The target was origin recognition complex subunit 6 from Actinia tenebrosa, or possibly one domain of it: MESKALSDLARKMGIDSPQVVKKAAEYSRLVSVQGSSLTRSLGLSGSAKSVICLELATSSCNNPVDKKTILRLSGMPTKKAYHHAYKTLECLLGREKSYTVHDLAVQFGVLEAAKLAESVFQSYQEQFSNQMEVDFSKPIFPAAALFAVCRMQKIRVDKTKLLDLLGVKKSQFDKLTQDMQKISSERLSESHE

The starting design was a minibinder of 63 residues: NRLRRENRFLQDLVLDLLRNDLPEAESEEERAEYRELIRRVREAKDEEEAVEIYADFFRRRFQ

Predicted starting complex, target first:
């Protein structure tokens, strides 16, 4: 449904590349995961989000689509409003490589694991906070916490898709998952008390 | 909880947007508005307040 609606808008914008449509769908998903409160507060409609994501997904401003057509399809009230919404989403997507545990849980359909996984991630950060070289904003950390909790709770998660999304090395991920699993086991034991 | 300090992604985002726009301001009144917005967003108690400060500005200025 959403993918078909995005394809229909792309066609109306003169975008015939499946690669561009696929990229725009990825942008739209990331915006929904990371920026839903922002887009809601700004009053951006689903069509506004879709049109902006399609324009961002093109490799350049070479899209032949008339600016009035883009504005009309977006439902935005003015070119100025469209421009600033575009810049807002552009900036958001430029920072998209940082994922929260919640973001990943939503994307992989495992929201029931999110609360414990967040707690595990927090415990991991506290335990390793004195290591100045570690950037805990890297998505490998919340991903490993989520995966570890899912494994402990026997919740199925597609590991290959998770690794592909994040662009992380399997060996690093596996080692980190083991560390997170140890913390997860300890926290489950503490809650039993 | 899921509304943690670590999850201030949008606060940092709107700060960057305001900071990037400040040098392009054409009047001192506009520059003063951006500086005040930046201060308010930096001092926001949570991400939702920061987002609403920016969203209110967006609605007043661009819509």
């Amino acid at each position: 449904m959403e993918s078909k609606a995005l394809s229909d808008l792309a066609r109306k914008m003169g975008i015939d590349s499946p690669q561009v449509v696929k990229k725009a769908a990825e942008y739209s998903r990331l915006v929904s995961v990371q920026g839903s409160s922002l887009t809601r507060s700004l009053g951006l409609s689903g069509s506004a989000k879709s049109v902006i994501c399609l324009e961002l997904a093109t490799s350049s401003c070479n899209n032949p689509v008339d600016k009035k057509t883009i504005l009309r399809l977006s439902g935005m009230p003015t070119k100025k409003a469209y421009h600033h919404a575009y810049k807002t989403l552009e900036c958001l997507l430029g920072r998209e490589k940082s994922y929260t545990v919640h973001d990943l849980a939503v994307q992989f359909g495992v929201l029931e694991a999110a609360k414990l996984a967040e707690s595990v991630f927090q415990s991991y950060q506290e335990q390793f906070s004195n290591q100045m070289e570690v950037d805990f904003s890297k998505p490998i950390f919340p991903a490993a916490a989520l995966f570890a909790v899912c494994r402990m709770q026997k919740i199925r998660v597609d590991k290959t898709k998770l690794l592909d999304l994040l662009g992380v090395k399997k060996s690093q991920f596996d080692k980190l998952t083991q560390d997170m699993q140890k913390i997860s086991s300890e926290r489950l034991s503490e809650s039993h008390e | 909880n899921r509304l943690r300090r670590e999850n201030r992604f949008l606060q940092d985002l709107v700060l960057d947007l305001l900071r990037n726009d400040l040098p392009e301001a054409e009047s001192e009144e506009e520059r003063a508005e951006y500086r005040e917005l930046i201060r308010r967003v930096r001092e926001a108690k949570d991400e939702e307040e920061a987002v609403e400060i920016y969203a209110d500005f967006f609605r007043r200025r661009f819509q």

The site was a largely helical surface. Binder helix 1 lay against target Q34, G35, L38, T88, C91, L92 and R95, while helix 3 met target L38, S41, L42 and the stretch from P77 to T88. All structures and changes in binding described here were computed, and none was measured. Each candidate was made from the current lead, initially the starting design, and compared with it.

## Candidate 1

The binder swaps were L17→I and V51→A. L17 had rested against target T88 and C91, and V51 against target L38. Computed binding went down sharply, and the pair was dropped. No reliable bound structure emerged. Isoleucine branches closer to the backbone than leucine and alanine is shorter than valine, so either could have loosened the fit.

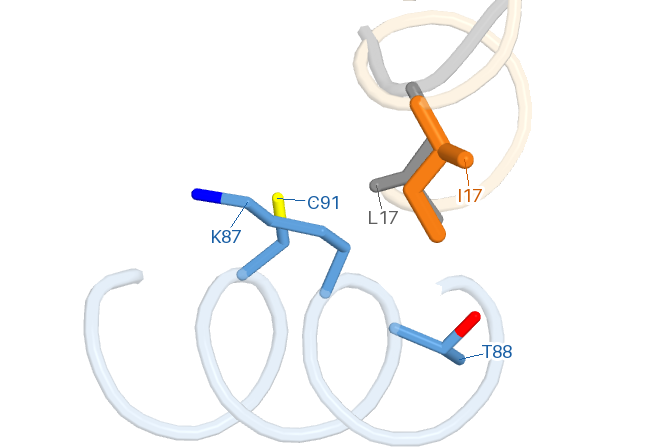
L17→I beside target K87, T88 and C91, with the old side chain gray, the new one orange and target residues blue. These views use one predicted model apiece and draw its polar contacts as dashes; the text counts only contacts that most of the models share.

## Candidate 2

Binder L17→T was paired with A55→N, whose alanine had touched target S41. The predicted effect was strongly negative, so the starting design stayed. With the complex uncertain, one can only infer that threonine offered too little nonpolar surface or that asparagine crowded the serine.

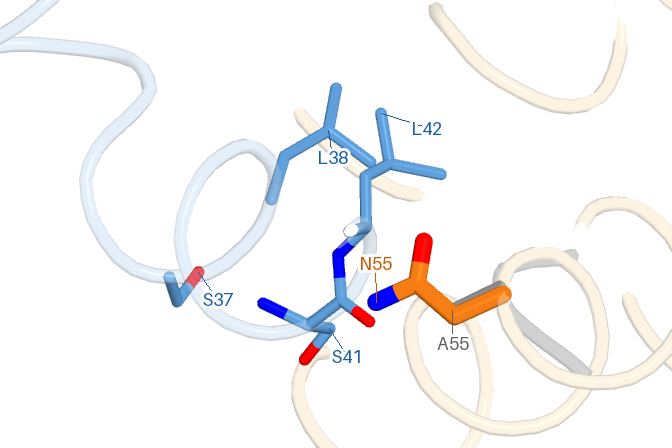
A55→N laid onto the earlier design's pose, near target S37, L38, S41 and L42.

## Candidate 3

V51→I and F58→L altered binder helix 3, where F58 had nestled among target L42, A81, H84 and A85. This candidate was predicted to bind far worse and was discarded. Its placement was unresolved, leaving it unclear why two swaps that kept nonpolar character cost so much.

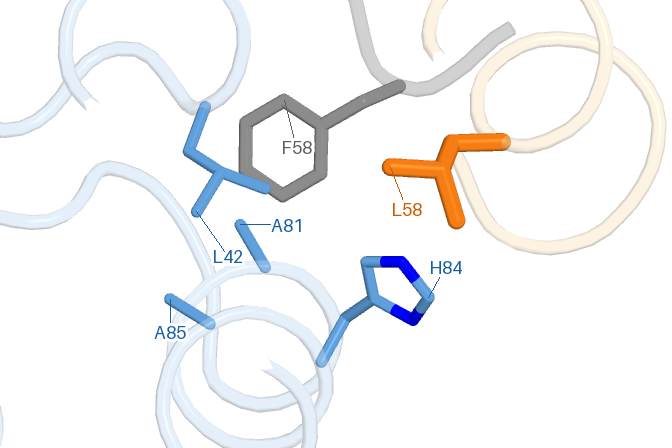
F58→L among target L42, A81, H84 and A85.

## Candidate 4

Next came binder D16→R and F58→W. D16 had formed a salt bridge with target R95, and F58 had sat beside target L42 and H84. The pair was predicted to improve binding and became the current lead.

The binder shifted on the target. R16 lay against target C91 and formed salt bridges with E96 and D135, while W58 kept touching target L42 and H84 and hydrogen-bonded to the histidine. Binder N20 and D21 gained hydrogen bonds to target E96 and H84, respectively, and binder L22 reached target E133. Helix 1 gave up contacts with target R95 and G35. Reaching the acidic patch and adding the indole's hydrogen-bond donor may both have helped, but neither swap was tested alone.

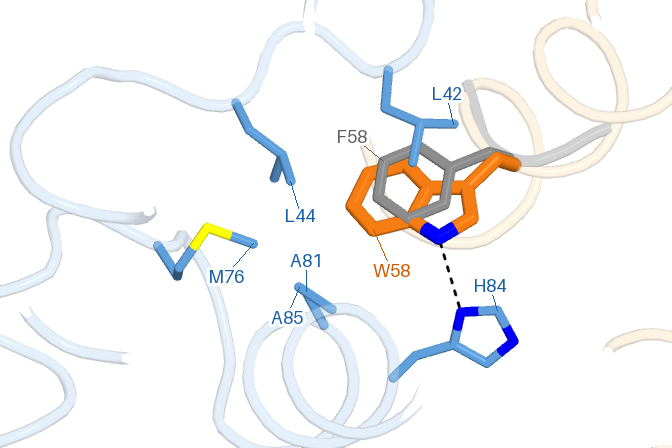
F58→W with the old binder laid onto the new pose, among target L42, L44, M76, A81, H84 and A85.

## Candidate 5

Binder W58, next to target L42 and H84, underwent W58→V, while F62→Y changed the ring lying on target K80, A81 and H84. Computed binding hardly moved, and the current lead was kept.

Both replacements retained those neighbors, although binder positions 58 and 21 lost their hydrogen bonds to target H84. Binder R19 gained a salt bridge with target E133, while binder R16 approached the like charge of target K138. Gains may have offset losses; evidently a large ring at 58 was not indispensable here.

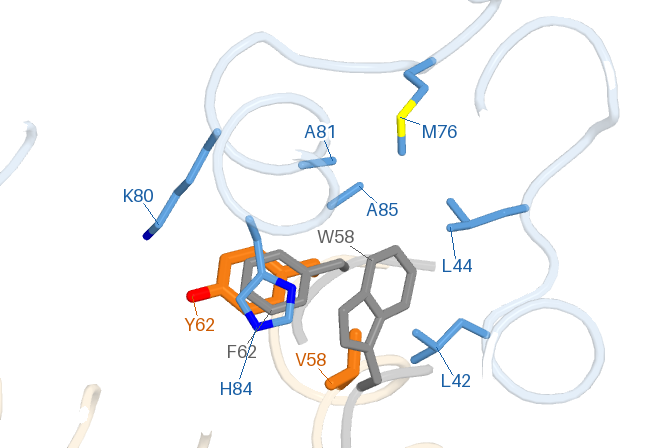
W58→V and F62→Y near target L42, L44, M76, K80, A81, H84 and A85.

## Candidate 6

F9→Q and D21→F replaced a binder ring touching target Q34 and a carboxylate hydrogen-bonded to target H84. The predicted effect was neutral, and neither swap was adopted.

Q9 found no lasting partner, whereas F21 lay against target H84 and K87. Binder L17 also reached target K87, and binder E24 hydrogen-bonded to target H83. Binder L22 left target E133, and W58 lost its hydrogen bond. New packing around position 21 may have balanced these losses.

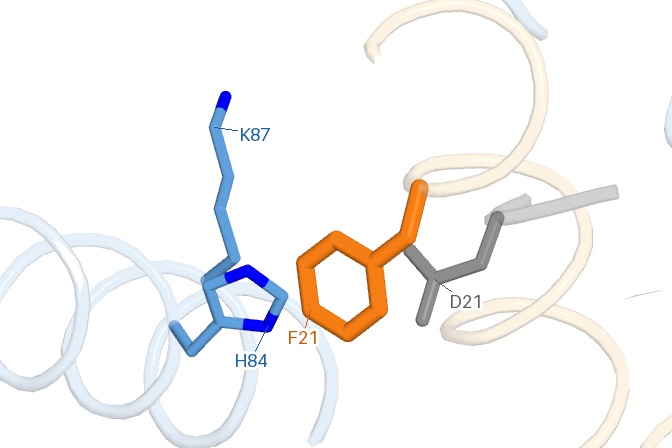
D21→F beside target H84 and K87.

## Candidate 7

The binder received R19→Y and D21→Q. R19 had leaned on target E133, and D21 had hydrogen-bonded to target H84. These swaps were predicted to impair binding severely and were rejected.

Y19 still touched target E133, but Q21 only grazed target H84, and W58's hydrogen bond to it disappeared. Removing a positive charge near acidic residues, while putting little in place of the histidine contacts, plausibly explained the decline.

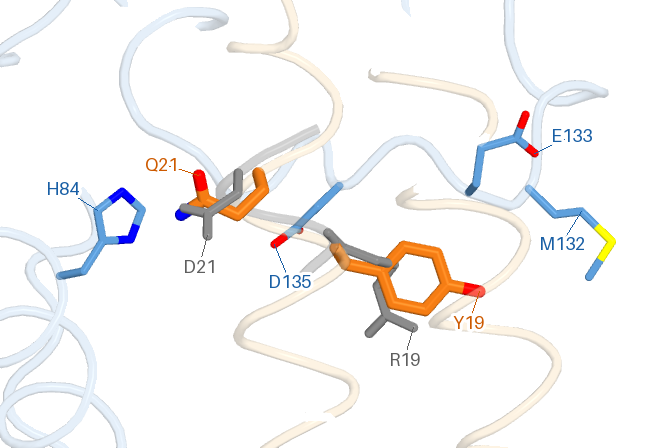
R19→Y and D21→Q near target H84, M132, E133 and D135.

## Candidate 8

R42→K changed a binder helix 2 residue that bridged to target E133, and F62→A changed the one covering target K80, A81 and H84. Computed binding fell steeply, leaving the current lead in place. No dependable complex was obtained. Lysine preserved the charge whereas alanine removed a whole ring, making position 62 the likelier, though unproven, cause.

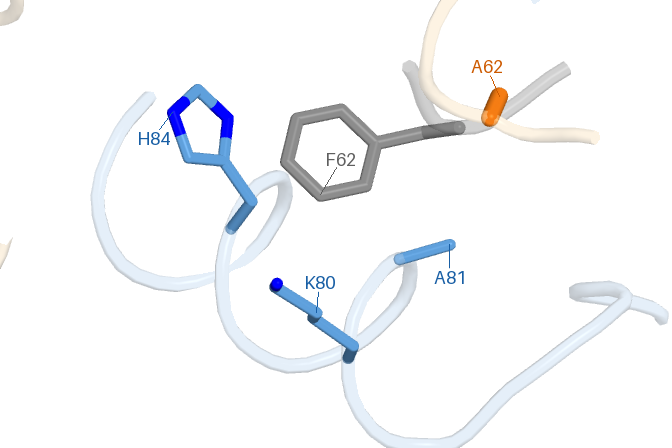
F62→A laid onto the earlier design's pose, beside target K80, A81 and H84.

## Candidate 9

Binder F9→D accompanied L17→F, at positions touching target Q34 and target T88 and C91, respectively. The predicted effect was heavily negative, and both were abandoned. The binding arrangement became uncertain. Glutamine had been tolerated at 9 in candidate 6, so the new charge there or the extra bulk at 17 seemed likelier causes than loss of the F9 ring.

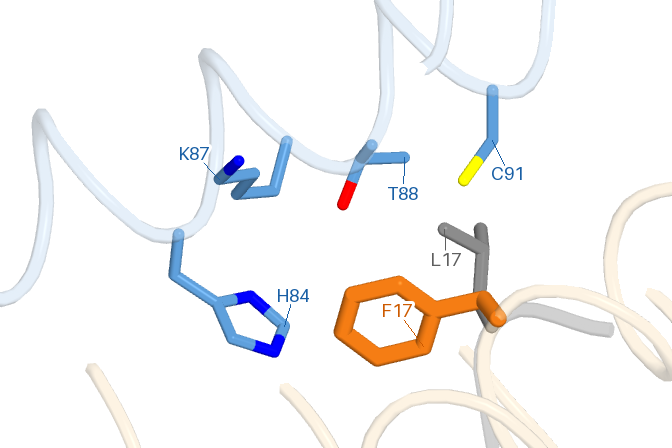
L17→F near target H84, K87, T88 and C91.

## Candidate 10

E24→K and Y54→K introduced lysines into the binder. E24 had just brushed target K169 and Q172, while Y54 had rested on target L42. The candidate was predicted to bind much worse and went no further. It could not be placed reliably, perhaps because one lysine faced a like charge and the other a nonpolar surface.

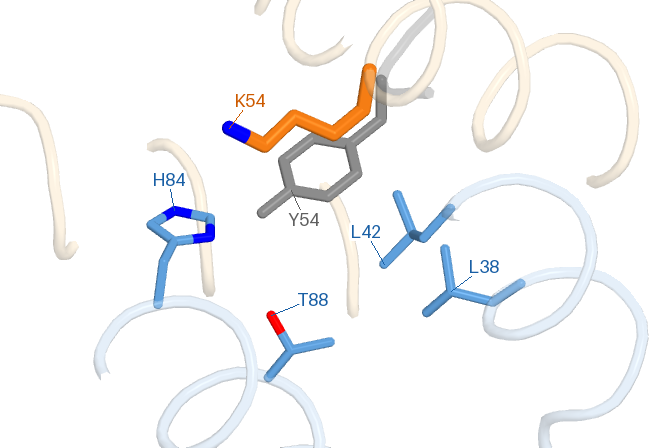
Y54→K laid onto the earlier design's pose, near target L38, L42, H84 and T88.

## Candidate 11

The binder swaps were R16→K and N20→I. R16 had engaged target C91, E96 and D135, and N20 had hydrogen-bonded to target E96 and touched K138. Computed binding went down, so the current lead remained.

K16 kept only the bridge to target E96, and I20 made just a glancing contact with target C91. Lysine lacks arginine's broad charged group and isoleucine's side chain cannot hydrogen-bond, which probably thinned this polar network.

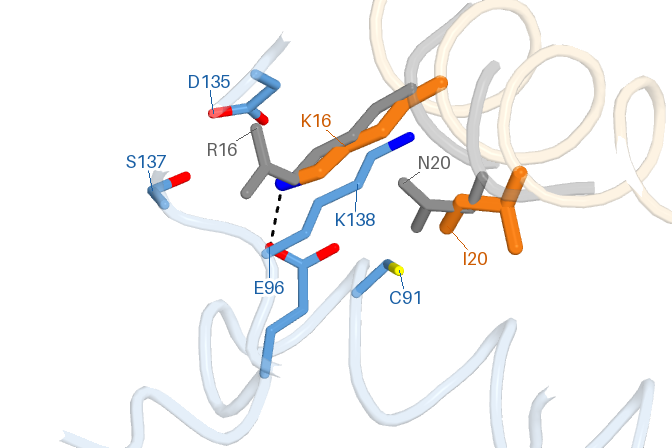
R16→K and N20→I near target C91, E96, D135, S137 and K138.

## Candidate 12

Binder L17→F, beside target T88 and C91, returned with E52→L, whose glutamate had scarcely met target S41. The pair was predicted to impair binding greatly and was set aside. Again no trustworthy structure resulted. Every replacement of L17 had now accompanied a large decline, suggesting a requirement for leucine's shape, although each came with another swap.

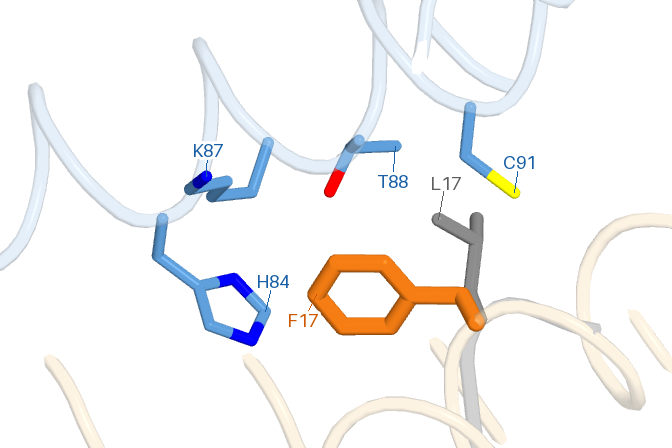
L17→F beside target H84, K87, T88 and C91.

## Candidate 13

N20→D and Y54→W changed the binder's partner for target E96 and K138 and its ring on target L42. The predicted effect was strongly negative, and the current lead stood.

D20 formed a salt bridge with target K138 but sat near the like charge of D135. W54 spread over target L38, L42 and T88, while binder L17 lost target C91 and W58 lost its hydrogen bond. Repulsion, or a larger ring displacing its neighbors, may have outweighed the added contacts.

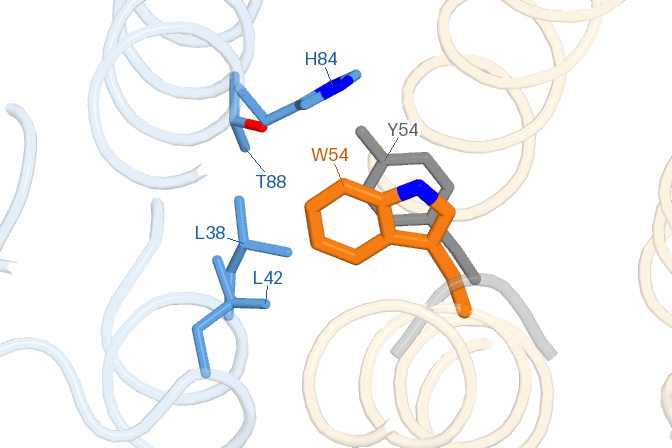
Y54→W among target L38, L42, H84 and T88.

## Candidate 14

Binder E24→F was combined with A55→D. The old residues had lain loosely near target K169 and Q172, and against target S41, respectively. Computed binding dropped a long way, and neither swap was retained. The complex was poorly defined. As with asparagine earlier, a larger polar group at 55 may have fitted badly, though position 24 could also have contributed.

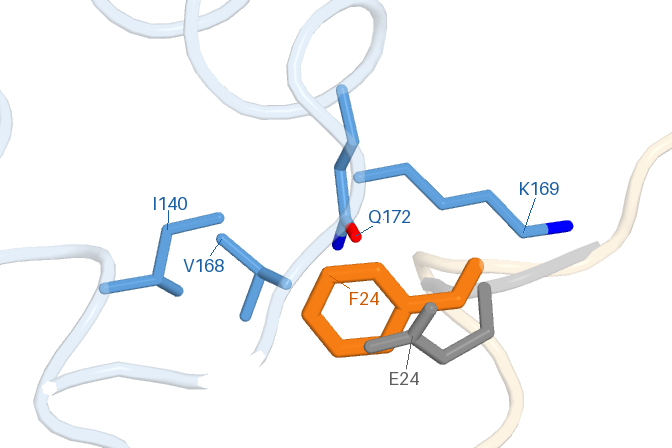
E24→F laid onto the earlier design's pose, near target I140, V168, K169 and Q172.

## Candidate 15

L13→V shortened the binder side chain touching target C91 and L92, and D21→F again replaced the hydrogen-bond partner of target H84. This candidate was predicted to bind better and became the current lead.

V13 kept both neighbors. As in candidate 6, F21 covered target H84 and K87, binder L17 reached K87, and binder E24 hydrogen-bonded to target H83. Binder R16 lost its packing on target C91, N20 its bond to target E96, and R42 its bridge to target E133. Keeping F9 or shortening position 13 may have let the new packing pay off, but the comparison could not separate them.

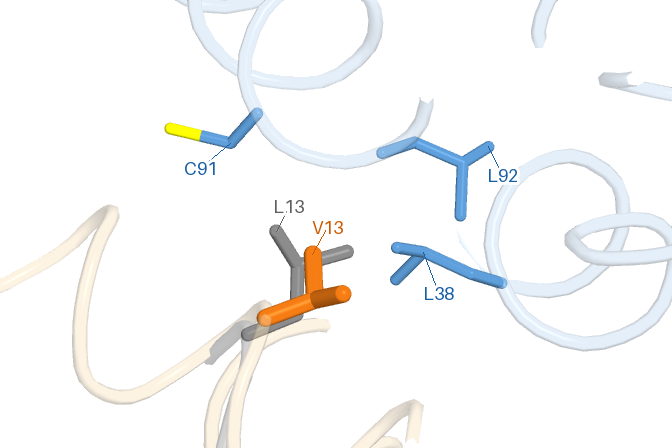
L13→V near target L38, C91 and L92.

## Candidate 16

Y34→F and R35→E altered binder helix 2, where the old residues had only skimmed target H84 and E133, respectively. Computed binding was essentially unchanged, and the current lead was retained.

Neither replacement held a lasting contact, consistent with peripheral positions. Elsewhere, binder A25 gained a backbone hydrogen bond to target K169 and binder R42 regained target E133, while binder R19 and L22 lost target D135 and E133, respectively.

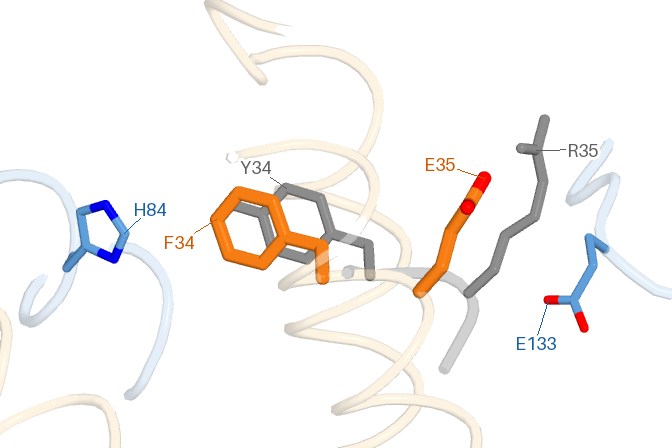
Y34→F and R35→E near target H84 and E133.

## The final design

Candidate 15 was the best overall: NRLRRENRFLQDVVLRLLRNFLPEAESEEERAEYRELIRRVREAKDEEEAVEIYADFWRRRFQ

It carried L13→V, D16→R, D21→F and F58→W, had a confidently modelled interface, and was predicted to bind far better than the starting design.

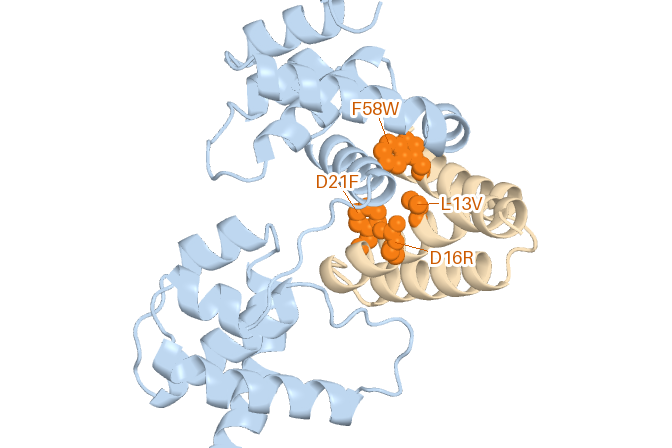
The final complex, with the target pale blue, the binder pale orange and side chains that differ from the start as orange spheres.

Although swaps always came in pairs, the predictions favored a nonpolar core: binder L17 against target K87, T88 and C91, V13 against target C91 and L92, V51 against target L38, Y54 against target L42, and a small A55 against target S41. Around target H84 they favored aromatic rings at binder positions 21, 58 and 62, though valine at 58 was tolerated alongside tyrosine at 62. At the polar edge they favored binder R16 toward target E96, R19 near target D135, neutral N20 beside target K138, and E24 at target H83.

The changes to avoid, on these predictions, were replacing binder L17 or V51, putting lysine or tryptophan at 54, placing larger polar groups at 55, removing the ring at 62, and bringing negative charge close to target D135.